Interviewer: The target is a DUF192 domain-containing protein from candidate-phyla bacteria: MATALAFWGHTFIPATPAVDIGRVHIPVEIARDDASLQKGLSGRVSLDPEKGMLFVFPKPDIYPFWMPDMYFPIDIIWINSGYVVDITADVPNDFDPHNPKFYAPKTPVQYVLEVNAGFARTQNINIGDKAVLRI

The starting design is a 63-residue minibinder: MLPDFFVKFVLEKLKEFPDSEEKRKIREQAEKLKEKQEAGKLTNRELLEIIDAYQKFIKKENQ

Computed backbone of the complex, before any changes:
């Protein structure tokens, strides 16, 4: 038996969660429980340029999002059934508690990907692109 | 991020406005939804409805 072949078949580390949109590989943190879905990226000073946060919901729906305590602008990429179905680009970090703004997809989604503002444009991510979840 | 705190937010912010029939209606709606949220029964449709009602209220108060 070749020892090198045995090592090729082994996985020592769990796969890092990611979303592949077309050819773009995006490592993500997962928000799935109530606390993380409510917290999101709020309170963070920055987000690594190649990374995102993936919000995972139990079923497709119109989930409204808002931006309290955000320190950087984001793109919101709305994902359902393995495709990007909507994109809300360049969402500012200018939350006004006297006039809160909400962001929602045009159709139901089960997954929401938050990335730094401009990411979708720079990576040429568009509505209709395949989105493969590695979670 | 998901606005799970919005119903509570509405109830606190309404205190800053003068009494009116419009304020009473949205306060009563928000109070009912707070009870449903505490029971784990608040639907996304109901959340979207209170968001819309609050935004219309705020827009009118800013005229």
């Amino acid at each position: 038996m070749a020892t090198a072949l045995a090592f090729w078949g082994h996985t020592f580390i769990p796969a890092t969660p990611a979303v592949d949109i077309g050819r773009v590989h995006i490592p993500v943190e997962i928000a799935r429980d109530d606390a993380s879905l409510q917290k999101g990226l709020s309170g963070r000073v920055s987000l690594d340029p190649e990374k995102g946060m993936l919000f995972v919901f139990p079923k497709p729906d119109i989930y409204p999002f808002w931006m309290p305590d955000m320190y950087f602008p984001i793109d919101i990429i709305w994902i359902n059934s393995g495709y990007v179905v909507d994109i809300t680009a360049d969402v500012p970090n200018d939350f006004d508690p006297h006039n809160p703004k909400f962001y929602a997809p045009k159709t139901p989604v089960q997954y929401v990907l938050e990335v730094n503002a401009g990411f979708a444009r720079t990576q040429n991510i568009n509505i209709g692109d395949k989105a493969v979840l590695r979670i | 991020m998901l606005p799970d705190f919005f119903v509570k937010f509405v109830l606190e912010k309404l205190k800053e406005f003068p009494d009116s029939e419009e304020k009473r209606k949205i306060r009563e709606q928000a109070e009912k939804l707070k009870e449903k949220q505490e029971a784990g029964k608040l639907t996304n449709r109901e959340l979207l409805e209170i968001i819309d009602a609050y935004q219309k209220f705020i827009k009118k108060e800013n005229q």

How does it sit?

Designer: Nothing here has been made or assayed, so structures and binding effects alike are predictions. The binder's opening loop lies against target Leu37, Gln38, Pro64 and Trp66. Its first helix sets Phe6 against target Trp66 and Phe102, while its third helix runs past target Asp61 to Pro64 and on to Pro100.

Interviewer: Binder Leu47, in the third helix, rests on target Pro64. What does leucine 47 to phenylalanine do?

Designer: Computed binding goes down. The mutant has no reliable placement on the target, so there are no contacts to read. The ring may be too bulky here.

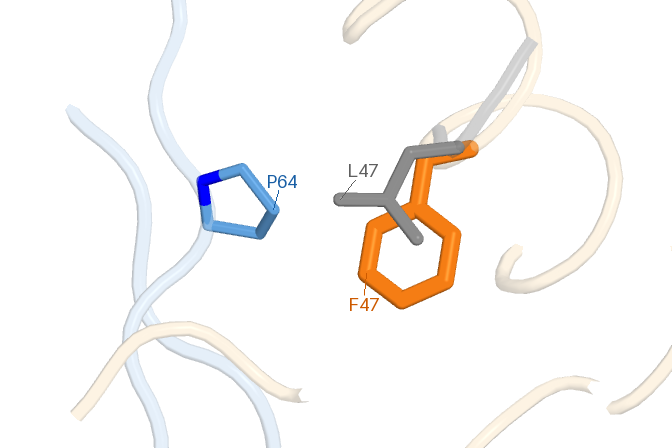
Leucine 47 to phenylalanine beside target Pro64, with the old side chain gray, the new one orange and the target blue. Throughout, dashed lines are the polar contacts of just the one model drawn; the discussion ignores those that don't recur across predictions.

Interviewer: Along that helix, Gln55 grazes target Pro100 and Phe102. And glutamine 55 to phenylalanine?

Designer: That lowers computed binding too. The bound arrangement is uncertain, leaving the cause open.

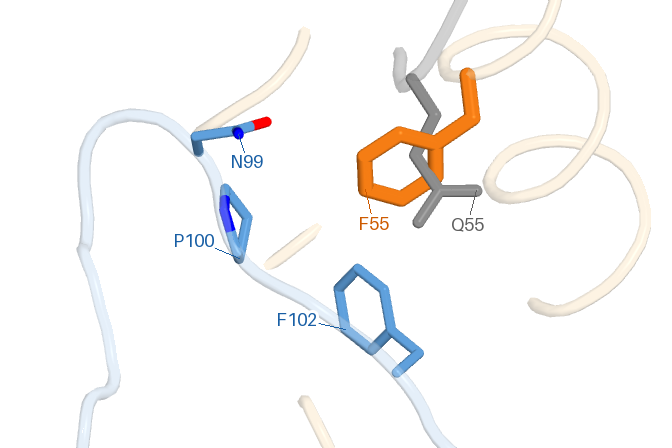
Glutamine 55 to phenylalanine, with target Asn99, Pro100 and Phe102.

Interviewer: Binder Ile26, in the second helix, has no lasting target contact. What about isoleucine 26 to leucine?

Designer: Computed binding goes up, and this becomes the running best. Leucine makes no lasting contact either, and binder Phe9 leaves target Pro97, so the interface doesn't explain it. Leucine may suit the binder's own helix better.

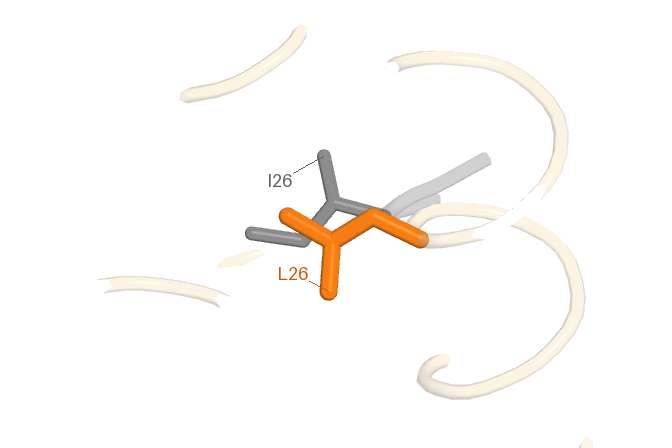
Isoleucine 26 to leucine, with no target residue near enough to draw.

Interviewer: Binder Met1 touches target Gln38, Lys39, Ser42, Trp66, Pro68 and Met70, its backbone hydrogen-bonding to Trp66 and Glu114. Binder Asp4 touches target Gln38. What follows from methionine 1 to proline with aspartate 4 to leucine?

Designer: Computed binding goes up sharply, and both edits carry forward. Pro1 keeps the bond to target Trp66 but gives up Ser42, Met70 and Glu114, while Leu4 adds target Asp34. Binder Phe5 shifts from target Pro68 to Gln38, and binder Phe9 regains target Pro97. Proline may stiffen the loop and leucine may pack better, but neither can be credited alone.

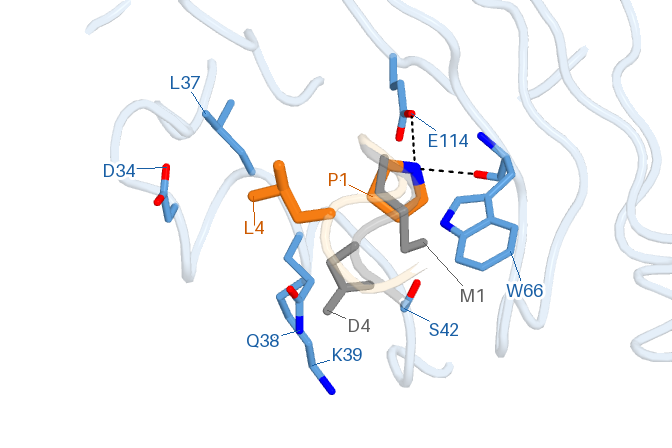
Methionine 1 to proline and aspartate 4 to leucine, with target Asp34, Gln38, Lys39 and Trp66.

Interviewer: Binder Leu2 touches target Leu37, Phe57 and Tyr63, with a backbone hydrogen bond to Leu37. How does leucine 2 to proline fare?

Designer: It raises computed binding and joins the running best. Proline cannot donate a backbone hydrogen bond, and that bond disappears, but its ring nestles among target Leu37, Phe55, Phe57 and Phe65. Binder Leu4 also reaches target Leu37. Nonpolar fit and rigidity probably outweigh the loss.

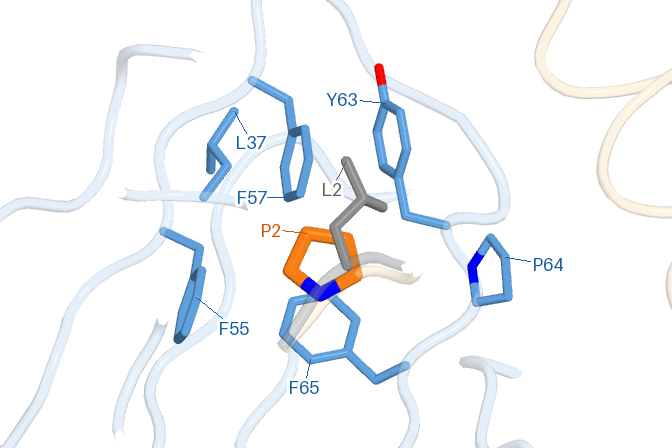
Leucine 2 to proline, with target Leu37, Phe55, Phe57 and Phe65.

Interviewer: Binder Pro3 lies against target Pro64, Trp66 and Phe102, whereas binder Ser20, in a loop, has no regular target partner. What about proline 3 to alanine with serine 20 to threonine?

Designer: Computed binding goes down. Ala3 keeps those neighbours and adds a backbone hydrogen bond to target Pro64, but binder Leu4 loses target Asp34 and Gln38. A looser opening loop could be responsible, though the two edits aren't separated.

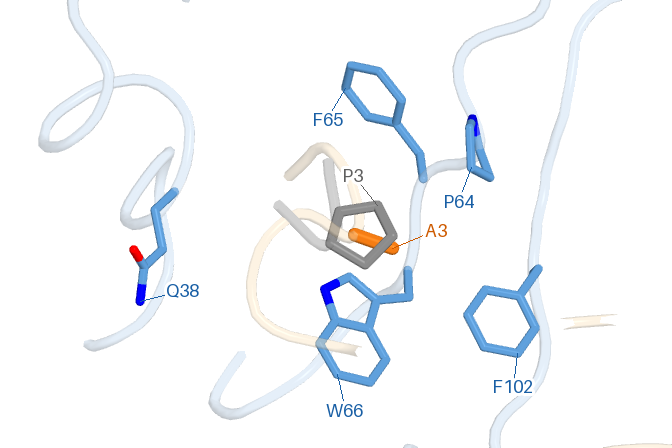
Proline 3 to alanine, with target Pro64, Trp66 and Phe102.

Interviewer: In the binder's first helix, Phe9 meets target Trp66 and Pro97. And phenylalanine 9 to alanine?

Designer: Down goes computed binding. Alanine only brushes target Trp66, and binder Gln55 loses target Phe102. A methyl group may be too small to support the local packing.

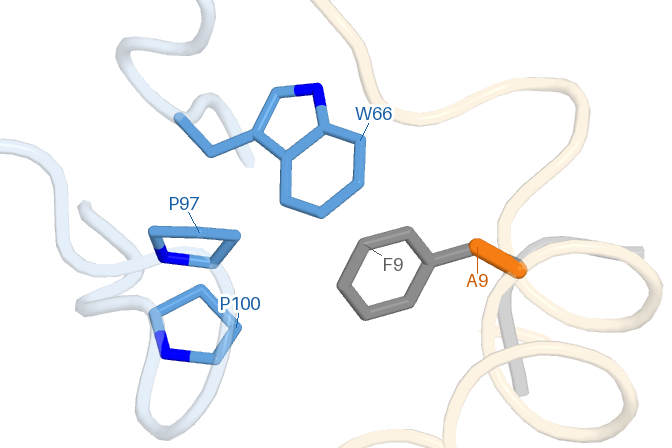
Phenylalanine 9 to alanine, with target Trp66, Pro97 and Pro100.

Interviewer: Binder Ile58, in the third helix, leans on target Asn99. What does isoleucine 58 to leucine give?

Designer: Computed binding holds about level, so the running best stands. Leucine merely skims target His98, Asn99 and Pro100, suggesting that close packing here matters little.

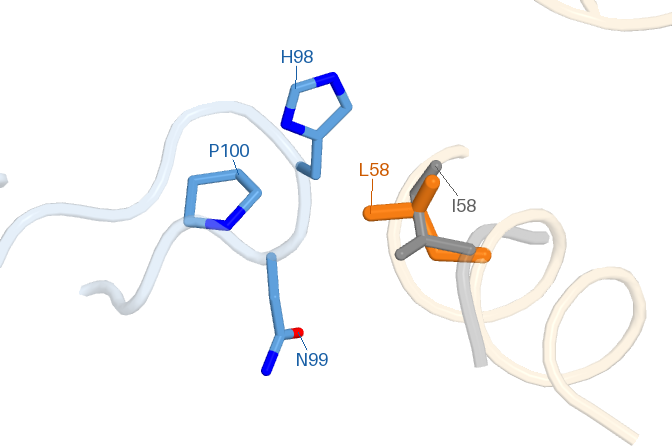
Isoleucine 58 to leucine, with target His98, Asn99 and Pro100.

Interviewer: Binder Pro3 and Phe6 both touch target Trp66 and Phe102. What happens with proline 3 to alanine plus phenylalanine 6 to leucine?

Designer: Computed binding goes down steeply. Ala3 again bonds to the backbone of target Pro64, while Leu6 keeps target Phe102 but loses Trp66. Lost aromatic packing may compound a looser loop, although the edit at 6 isn't isolated.

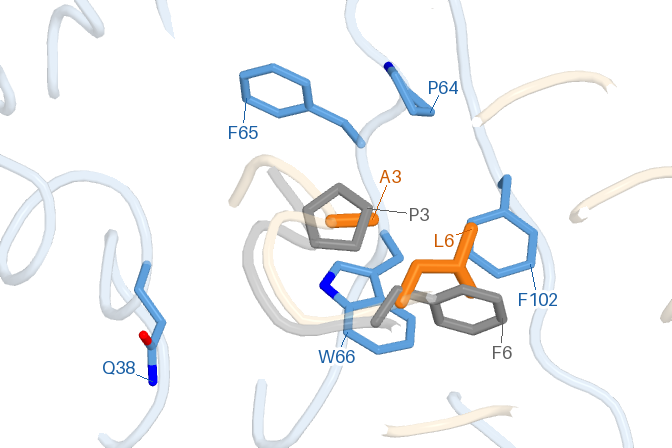
Proline 3 to alanine and phenylalanine 6 to leucine, with target Pro64, Trp66 and Phe102.

Interviewer: Binder Phe9 contacts target Trp66 and Pro97, and Leu48, in the third helix, contacts target Ile62 and Pro64. How about phenylalanine 9 to valine with leucine 48 to isoleucine?

Designer: Computed binding is essentially unchanged, and neither edit is kept. Val9 scarcely reaches target Trp66, while Ile48 retains both partners, probably because it matches leucine in size and greasiness.

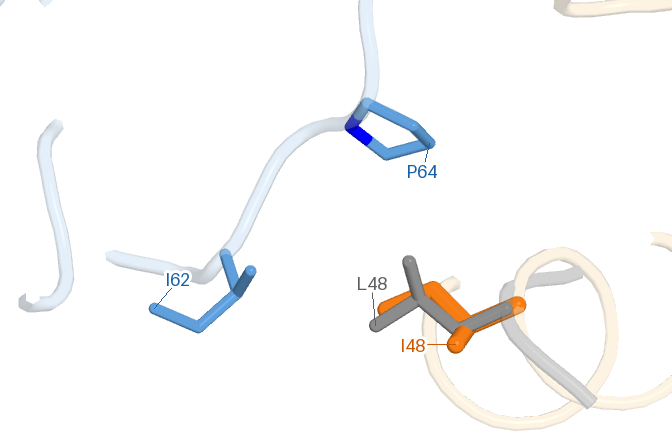
Leucine 48 to isoleucine, with target Ile62 and Pro64.

Interviewer: Binder Pro3 sits on target Pro64, Trp66 and Phe102, and Lys13, in the first helix, on target Pro97. What of proline 3 to phenylalanine with lysine 13 to tryptophan?

Designer: Computed binding goes far down. Phe3 gains a backbone hydrogen bond to target Pro64, and Trp13 spreads over target Trp66, Phe95, Pro97 and Phe102. However, binder Leu4 loses target Asp34 and Gln38. Either large ring might disturb the fit despite the added contacts.

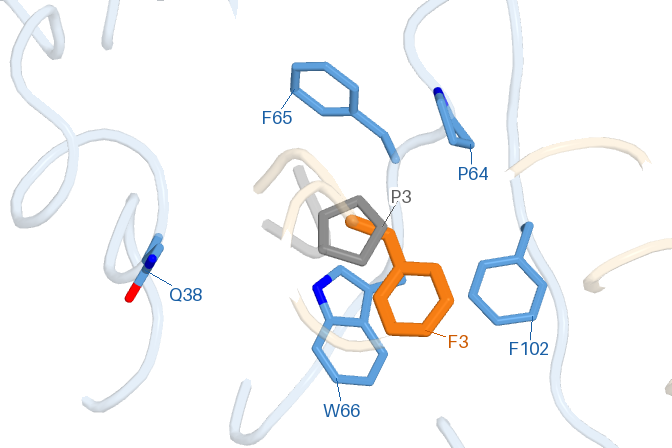
Proline 3 to phenylalanine, with target Pro64, Trp66 and Phe102.

Interviewer: And phenylalanine 9 to valine alone, removing the ring that meets target Trp66 and Pro97?

Designer: Computed binding hardly moves, and Phe9 stays. Like alanine, valine only grazes target Trp66, so those contacts don't explain why the two differ. Valine's extra bulk may preserve packing within the binder.

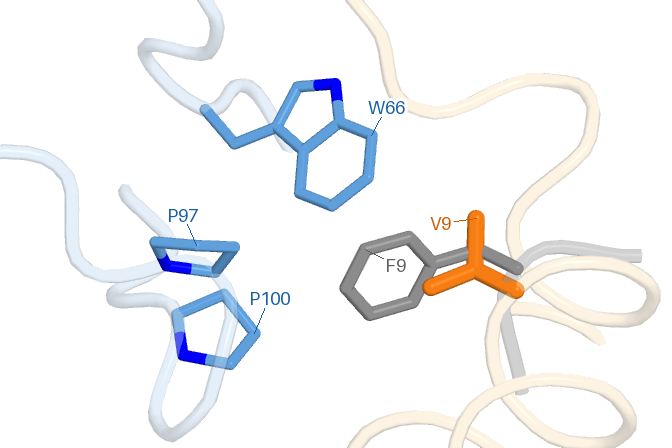
Phenylalanine 9 to valine, with target Trp66, Pro97 and Pro100.

Interviewer: Binder Leu4 lies along target Asp34, Leu37 and Gln38, its backbone hydrogen-bonding to Gln38. What about leucine 4 to valine?

Designer: Computed binding stays about the same, and leucine remains. Valine preserves all those contacts, so a smaller aliphatic group seems sufficient.

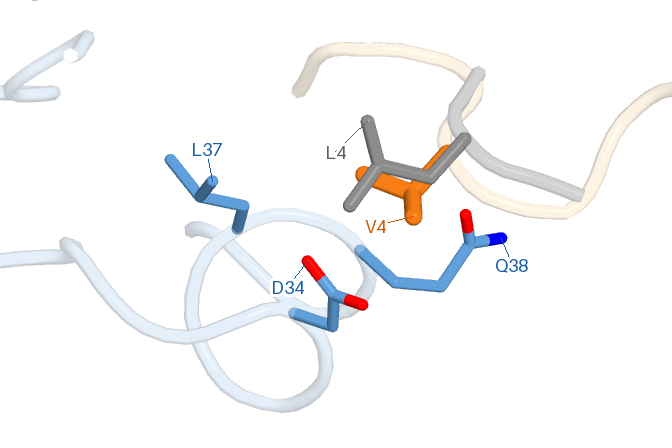
Leucine 4 to valine, with target Asp34, Leu37 and Gln38.

Interviewer: Against that same target helix, what does leucine 4 to histidine do?

Designer: This mutant's computed binding goes down. Histidine touches target Leu37 and Gln38 but loses Asp34 and the hydrogen bond. A flat, polar ring probably fits less well than a branched, nonpolar group.

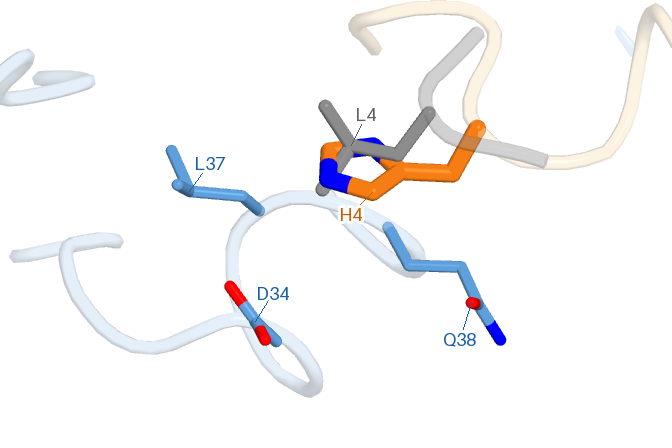
Leucine 4 to histidine, with target Asp34, Leu37 and Gln38.

Interviewer: And proline 3 to aspartate, where proline meets target Pro64, Trp66 and Phe102?

Designer: Computed binding goes down a long way, and no dependable bound structure emerges. Burying a charge among nonpolar rings is likely costly, as is losing proline's rigidity.

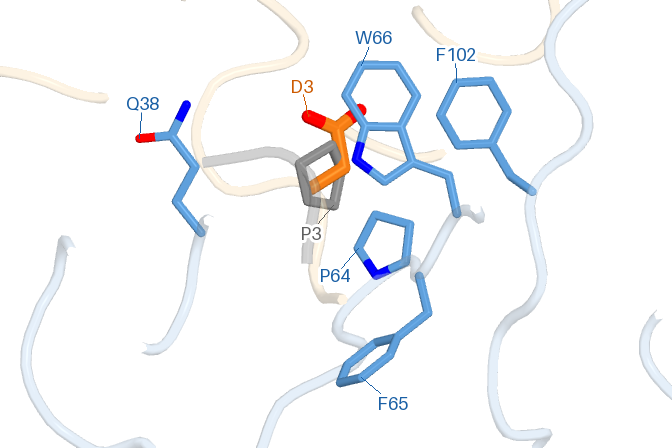
Proline 3 to aspartate, with target Pro64, Trp66 and Phe102.

Interviewer: Binder Lys13 touches target Pro97. How does lysine 13 to arginine compare?

Designer: Computed binding is about even, so lysine stays. Arginine hydrogen-bonds to the backbone of target Pro97 and to His98, which it also leans on. Competition from water may leave those bonds worth little.

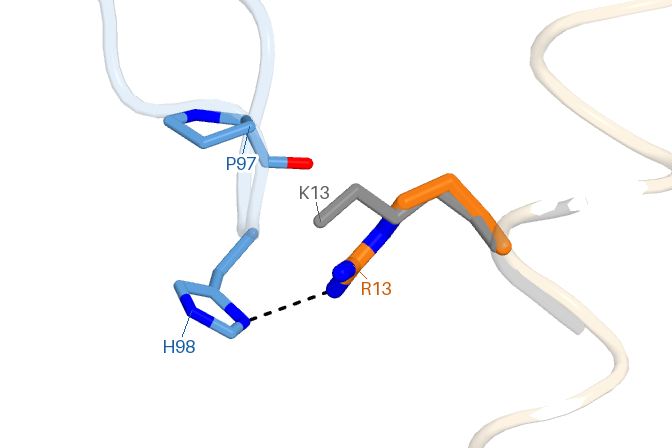
Lysine 13 to arginine, with target Pro97 and His98.

Interviewer: Which design comes out best overall?

Designer: The one combining methionine 1 to proline, leucine 2 to proline, aspartate 4 to leucine and isoleucine 26 to leucine. Its computed binding is far above the start's, and its interface is confidently predicted. Its sequence is: PPPLFFVKFVLEKLKEFPDSEEKRKLREQAEKLKEKQEAGKLTNRELLEIIDAYQKFIKKENQ

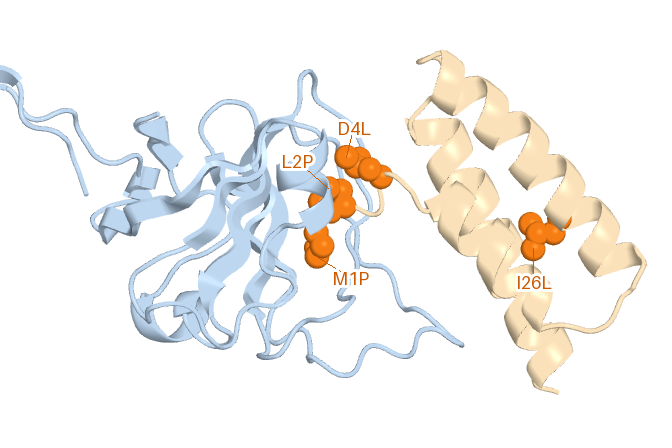
The final complex, with the target pale blue, the binder pale orange and the changed side chains as orange spheres.

Interviewer: So what does this target want from a binder?

Designer: The predictions favor a stiff, nonpolar opening loop. Binder Pro1 bonds to the backbone of target Trp66, Pro2 sits among the target's Phe55, Phe57 and Phe65, and Pro3 meets target Pro64, Trp66 and Phe102. Position 4 suits leucine or valine.

In the binder's helices, they favor keeping aromatic Phe6, something larger than alanine at 9, and leucine at 26, away from the interface. Binder Asn44 supplies hydrogen bonds to target Asp61 and Ile62, and aliphatic side chains at binder positions 47, 48 and 51 cover target Pro64. Binder positions 13 and 58 tolerate the conservative edits tried.

They argue against histidine at 4, phenylalanine at 47 or 55, and especially aspartate at 3. Every mutant lacking binder Pro3 has lower computed binding, even when it gains a hydrogen bond.